How can a small protein grip a surface where acidic side chains, aromatic rings and basic groups lie close together? Covering a charged group costs it its contact with water, so a binder must weigh nonpolar packing against polar pairing. The target here is the [ribosomal protein bS18]-alanine N-acetyltransferase of Actinomycetes, and its partner is an 82-residue minibinder.

Target sequence: MRTLSDFDAPRCAELETQLFPGDDPWPTEAFREAFNQAHTIYIGEDDPETGTLIGYAGIAAMGPADAPEFEIHTIGVDPAYQRRGIGRRLMAELLRIADHYGAPIFLEVRTDNEPAITLYENLGFQRLGVRRNYYQPSGADAYTMKREAKPQP

Starting binder: MSKNSKFTVKIDKEELLKNGKVKKVILTLDGKEYKLTSKEDDIRVLKQKGNYLINITSKKGEVFKIRLDKDGEPIRAFLIAQ

Predicted starting complex, target first:
């Protein structure tokens, strides 16, 4: 796992377009803006053989410092590298960040994305509700999901 | 913030949806009202998978993050004051 920077934005946008074609995928400039936002962290995993970026994820701190909450902005894995634990590793790192602050974490996910929903539920996320027509232009619905803060040792 | 937190966001939805811009935000968080303008404050809008993320740094250094849906209706709003 490594922190992403402006160098990674074009590759992230390429993957985003492959993964979210009907959901207004982030262009390069959106990733560049996101990488430079305060209170955000974007991480990725490279293929160890080629050095190519094959997974990315981002988390933003929300709420005041004495009651922080986190929101996942995006998470994606190269279609050729899916079901190899990359998504789980990316999520584990984001959860470790939230757990360091004793904070809950929120995300949205397409209601028809069963593999992602299963992964998130296995990681302790629970469905809070449905946002209808959340994704555009597809019109797909989203679950809002939350993982409660863990007690700190 | 839980689902029970009270907030309101008032913006020009037509300007947001047509032009991707926000010149003025009237934001209420837990009973306190904030009036933020692009002339006085730094307001940035990102479109994200059909929704909008508005990041505001006020003239006083307050930092707000607001997420709106495709119709400009608020989903979440926070003051992360620093």
């Amino acid at each position: 796992m490594r922190t992403l920077s402006d160098f990674d934005a074009p590759r992230c946008a390429e993957l985003e377009t492959q993964l979210f074609p009907g959901d207004d995928p982030w262009p390069t400039e959106a990733f560049r803006e996101a990488f430079n936002q305060a209170h955000t962290i974007y991480i990725g995993e490279d293929d160890p053989e080629t050095g190519t970026l094959i997974g990315y994820a981002g988390i933003a701190a929300m709420g005041p410092a004495d009651a922080p909450e986190f929101e996942i902005h995006t998470i994606g894995v190269d279609p050729a590298y899916q079901r190899r634990g990359i998504g789980r590793r990316l999520m584990a790192e984001l959860l470790r960040i939230a757990d360091h602050y004793g904070a809950p974490i929120f995300l949205e996910v397409r209601t028809d994305n069963e593999p992602a929903i299963t992964l998130y539920e296995n990681l302790g996320f629970q469905r809070l509700g449905v946002r209808r027509n959340y994704y555009q232009p597809s019109g797909a619905d989203a679950y809002t999901m939350k993982r409660e803060a863990k007690p700190q040792p | 913030m839980s689902k029970n937190s009270k907030f309101t966001v008032k913006i020009d939805k037509e300007e947001l949806l047509k032009n991707g811009k926000v010149k003025k935000v009237i934001l209420t968080l837990d009973g306190k009202e904030y009036k933020l303008t692009s002339k006085e404050d730094d307001i940035r809008v990102l479109k994200q998978k059909g929704n909008y993320l508005i990041n505001i740094t006020s003239k006083k250094g307050e930092v707000f993050k607001i997420r709106l849906d495709k119709d400009g209706e608020p989903i979440r709003a926070f003051l992360i004051a620093q």

All structures and outcomes here are computed from models of the complex, not measured. Mutations are always in the binder, and each design is compared with the baseline, the best design so far.

What happens with L53I, in strand 5?

Prediction: It underperforms in silico. Binder L53 only grazes target H73, yet the isoleucine design has no reliable bound pose. Branching nearer the backbone may fit poorly, though so light a contact explains little. Leucine stays.

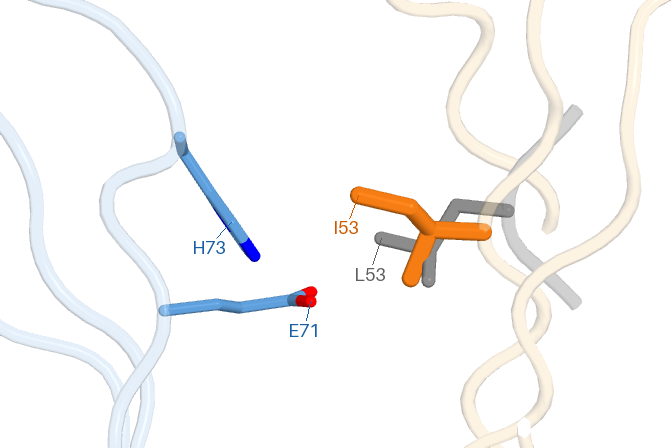
L53I near target E71 and H73, with the old side chain gray, the new one orange and target residues blue. The close-ups each come from a single predicted structure, whose polar contacts are dashed; the text follows the consensus of the predictions, so the two can differ.

How does L79Y, in strand 7, compare?

Prediction: It roughly matches the baseline and is not kept. Either side chain only brushes target G63 and P64, so the ring probably finds little to engage.

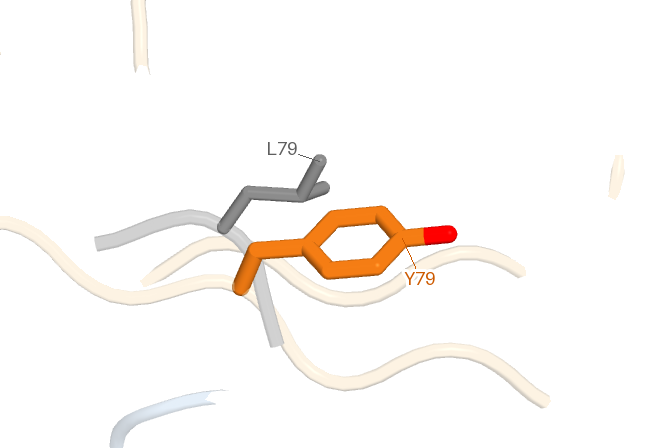
L79Y, with no target residue close enough to draw.

What follows from the loop mutations Q48E/K49N?

Prediction: The pair underperforms in silico and is dropped. Binder Q48 rests on target W26 and hydrogen-bonds to the H73 backbone. Binder K49 forms a salt bridge with target E16, hydrogen-bonds to T74 and lies against F20, D23 and Y135. The mutant cannot be placed with confidence. A more negative loop may suit this acidic patch poorly, but the mutations are not separated here.

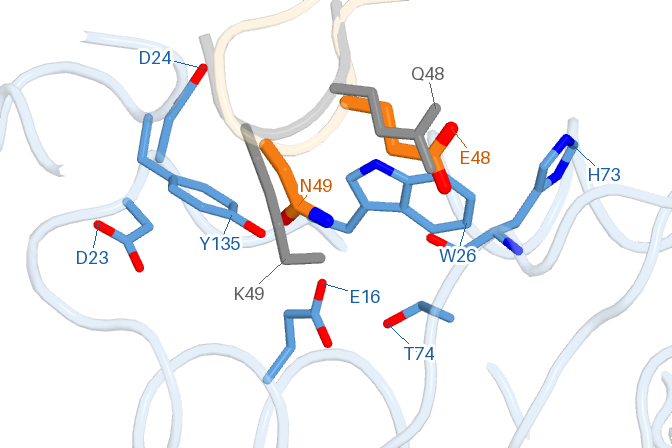
Q48E/K49N laid onto the earlier pose, with target E16, D23, D24, W26, H73, T74 and Y135.

What does N51H do in the same loop?

Prediction: This design outperforms the baseline in silico and replaces it. Binder N51 packs against target Y134 and hydrogen-bonds to its backbone and side chain; histidine keeps only the side-chain bond. The gain may lie elsewhere, since the backbone of binder K49 now bonds to target Y134, and binder K65 to the backbone of target H39.

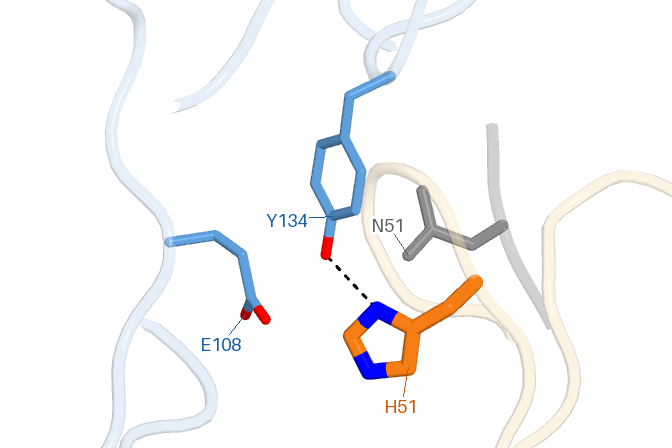
N51H with target E108 and Y134.

With N51H in place, how does I75E fare in strand 7?

Prediction: It outperforms by a wide margin in silico and is carried forward. Binder I75 has no steady partner in this baseline, whereas glutamate forms a salt bridge with target R131. Matching that positive charge is the likely benefit, perhaps helped by a new hydrogen bond from binder H51 to target E71.

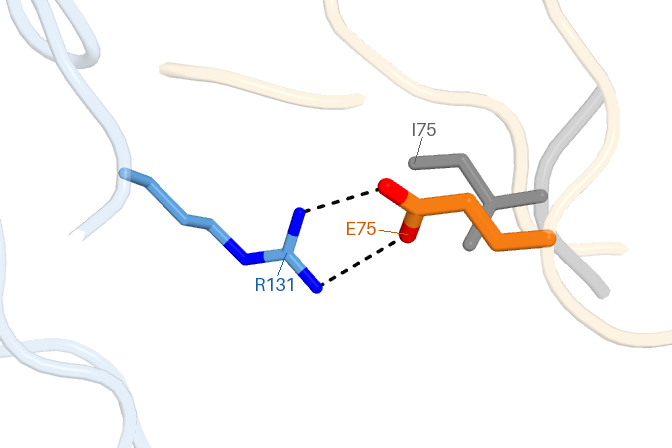
I75E with target R131.

What is the effect of K49N alone?

Prediction: The design underperforms badly in silico, so lysine stays. Asparagine hydrogen-bonds to the backbone of target D23 and D24 and still touches Y135, but gives up the E16 salt bridge and F20 packing. A short, neutral amide apparently cannot replace lysine's reach and charge.

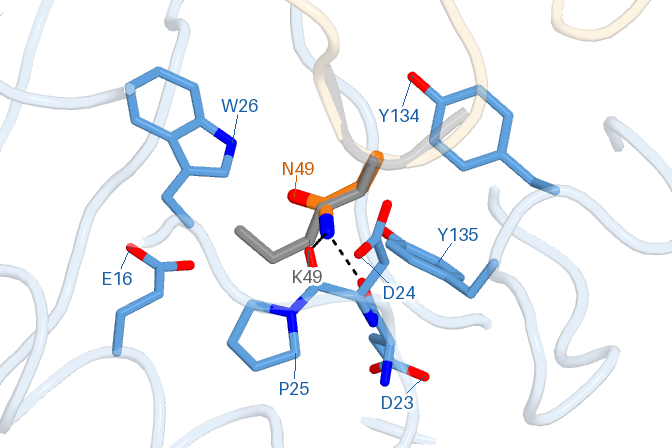
K49N with target E16, D23, D24, W26, Y134 and Y135.

Back in strand 7, what comes of L79D?

Prediction: Aspartate underperforms leucine in silico and is set aside. Both merely skim target P64, so local contacts do not explain the result. Farther off, binder V63 loses target H39, and binder K65 loses its bond to target T40.

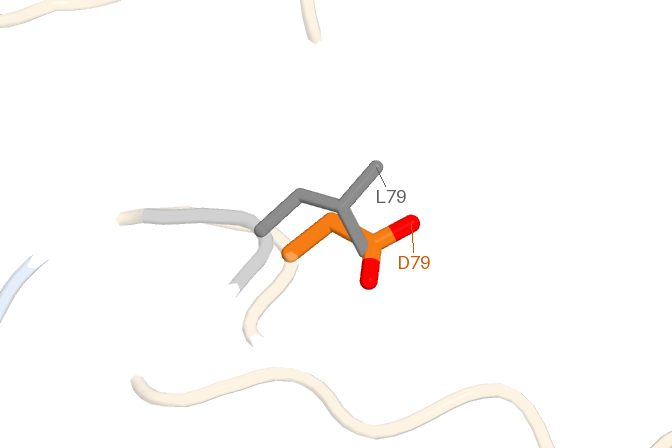
L79D, with no target residue near enough to show.

How does strand 6 respond to V63K?

Prediction: In silico, the design underperforms. Valine sits against target H39, while lysine rests on A38 instead, and binder L46 and K47 lose contacts with target W26. The longer, charged chain may shift how the binder sits. Valine is retained.

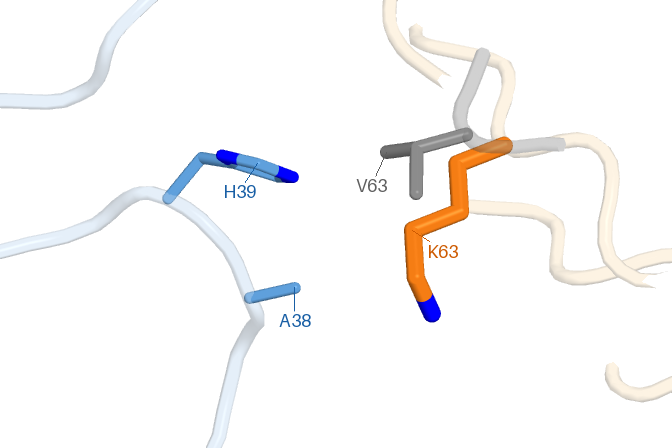
V63K with target A38 and H39.

What does E75Y change?

Prediction: It underperforms in silico, and glutamate remains. Tyrosine packs against target R131 but cannot form the salt bridge. Together with the isoleucine result, this suggests that charge matters more here than bulk.

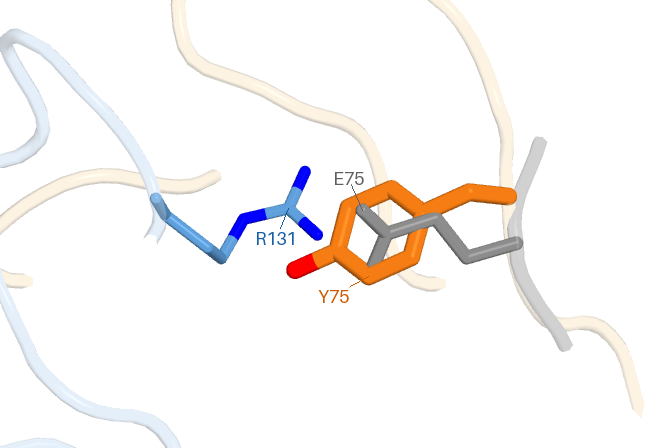
E75Y with target R131.

How does the combination L53F/E75D rank?

Prediction: It underperforms severely in silico and is discarded. Binder L53 by now nestles against target M62, E71 and H73, while binder E75 pairs with target R131; the mutant yields no dependable pose. The ring may crowd its neighbours, or aspartate may be too short, but neither mutation can be singled out.

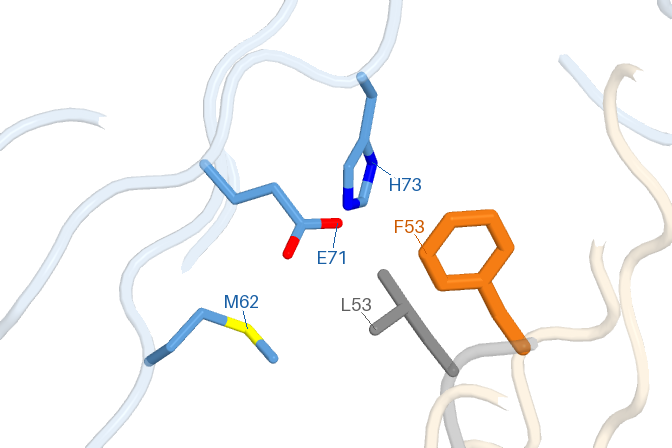
L53F with target M62, E71 and H73.

What about Q48E on its own?

Prediction: Glutamate underperforms glutamine in silico and is not adopted. It keeps the packing against target W26 and H73 and adds a hydrogen bond to H73, but binder H51 and L53 lose contact with target E71. A negative charge near that acidic residue may cost more than the new bond returns.

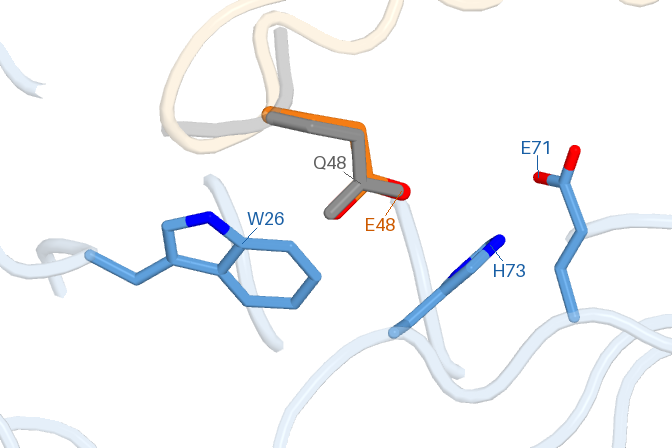
Q48E with target W26, E71 and H73.

What happens when the loop takes G50L?

Prediction: The design underperforms heavily in silico. Binder G50 makes only glancing contact with target Y134, and with leucine no convincing complex emerges. The loop may need glycine's small size or backbone freedom, and glycine stays.

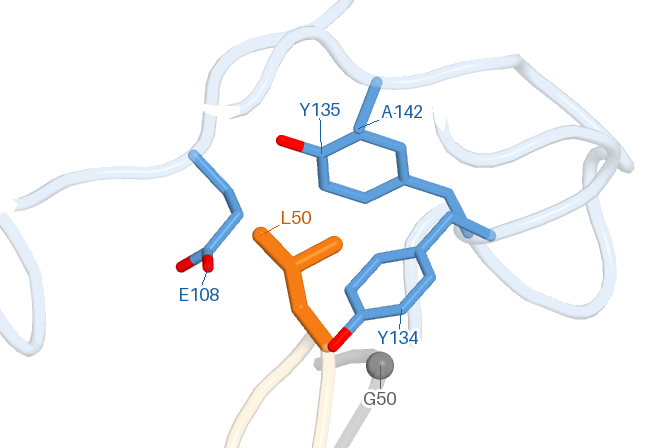
G50L with target E108, Y134, Y135 and A142.

Near the binder's N-terminus, what does N4T do?

Prediction: It performs about level with the baseline and is left out. Neither side chain holds a lasting contact with the target.

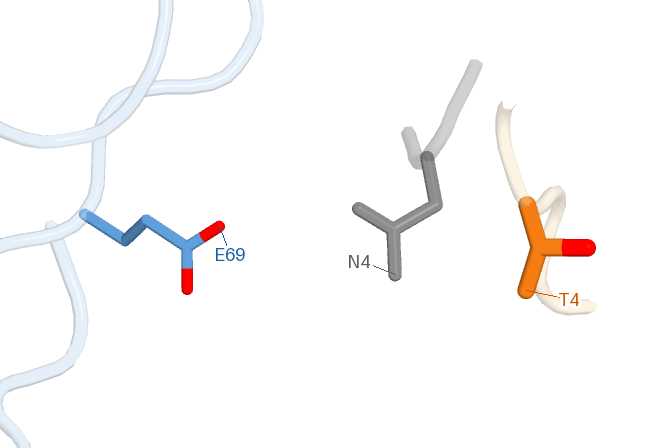
N4T with target E69.

And the neighbouring K3L?

Prediction: The ranking hardly moves, so the baseline stands. Neither lysine nor leucine engages the target steadily, which may be why losing the charge matters little.

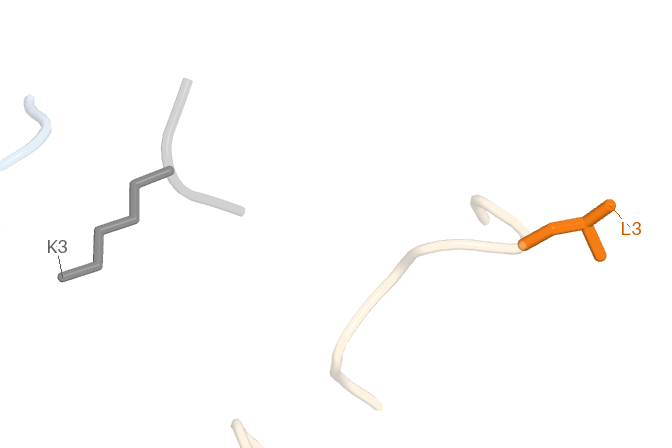
K3L, with the old binder laid onto the new pose and no target residue close enough to draw.

What results from Q48L/N55T, in the loop and strand 5?

Prediction: The pair outperforms in silico, and both mutations join the baseline. Leucine lies against target W26 and H73 as glutamine does, plausibly offering those rings a better nonpolar partner. Threonine preserves asparagine's hydrogen bond to target Q37, while its packing moves from Q37 to A38. Either mutation, or both, could supply the gain.

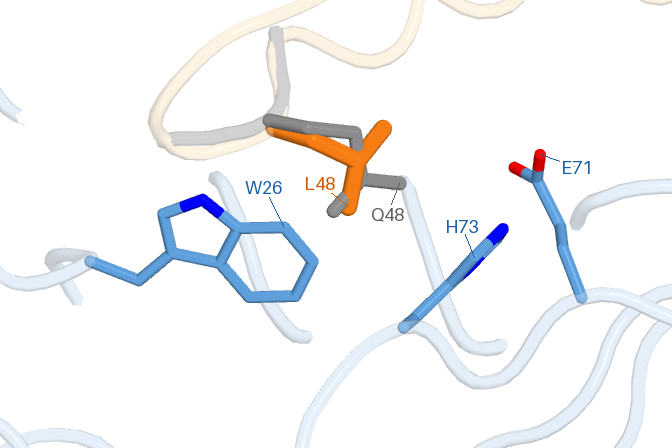
Q48L with target W26, E71 and H73.

How does K65L, in strand 6, fare?

Prediction: It underperforms by a large margin in silico and is dropped. Binder K65 hydrogen-bonds to target T40 and the A38 backbone while leaning on M62. Leucine cannot make those hydrogen bonds, which may explain why no trustworthy pose is found.

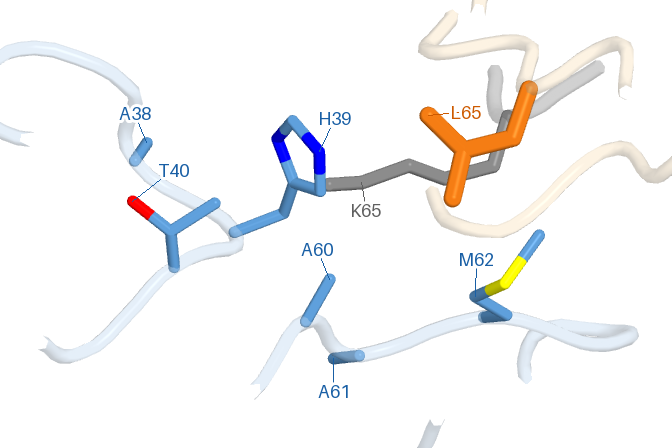
K65L with target A38, H39, T40, A60, A61 and M62.

What is the effect of M1R/L48Q?

Prediction: This design underperforms in silico, and neither mutation is kept. The backbone of binder M1 bonds to target E69, whereas arginine has no stable contact. Glutamine retains the packing against target W26 and H73 and adds a bond to H73, but binder H51 loses its bond to target E71. The result fits a preference for leucine at position 48, although M1R may share the responsibility.

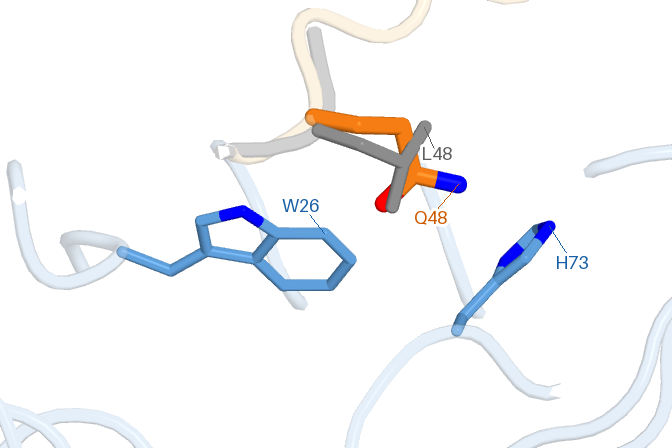
L48Q with target W26 and H73.

Does T57V, in strand 5, alter the ranking?

Prediction: It comes out about even and is not carried forward. These similarly shaped side chains scarcely reach target A38, so the hydroxyl seems dispensable. A new salt bridge between binder R44 and target E33 brings no clear benefit.

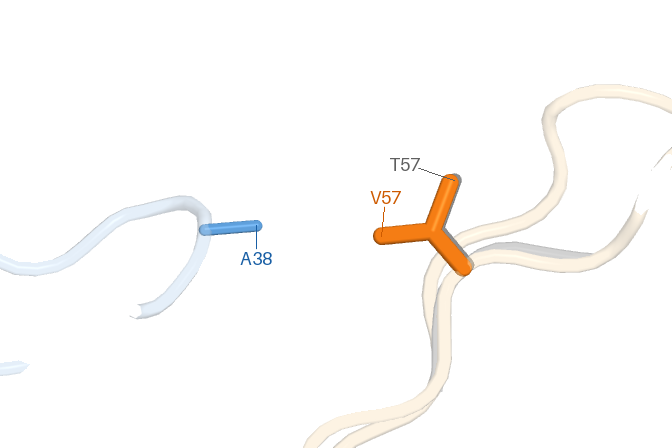
T57V with target A38.

What does L46K do in strand 4?

Prediction: Lysine underperforms in silico, so leucine stays. Binder L46 fits against target W26, A34 and Q37. Lysine keeps only W26 among these and adds a hydrogen bond to the target's A30 backbone, probably a poor trade for the lost packing.

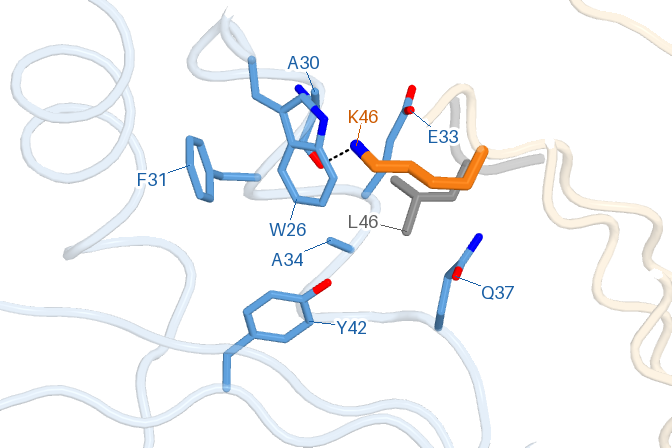
L46K with target W26, A30, E33, A34 and Q37.

The best design overall carries Q48L/N51H/N55T/I75E. It far outperforms the starting binder in silico, and its interface is predicted with confidence.

Final binder: MSKNSKFTVKIDKEELLKNGKVKKVILTLDGKEYKLTSKEDDIRVLKLKGHYLITITSKKGEVFKIRLDKDGEPERAFLIAQ

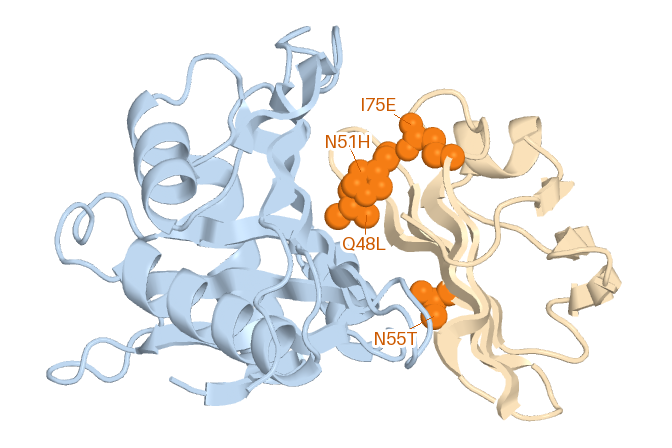
The whole final complex, with the target pale blue, the binder pale orange and side chains that differ from the start as orange spheres.

Against this target, the predictions favor charges placed opposite specific partners: lysine at binder position 49 for target E16, and glutamate at 75 for target R131. They also favor hydrogen bonding from lysine at 65 to target A38 and T40, and from histidine at 51 to target E71 and Y134. For packing, they prefer leucines at binder positions 46 and 53, against target W26 and M62 respectively, and valine at 63 against target H39. Binder L48 and T55 are favored as a pair. Binder K47, R67 and R76 add modelled salt bridges, and binder F78 and I80 cover target M62 and G63, though no mutation tests these positions.

The predictions disfavor acidic residues at binder positions 48 and 79, lysine at 46 or 63, isoleucine at 53, and leucine in place of G50 or K65. They also caution against trading a salt bridge or close packing for an extra hydrogen bond.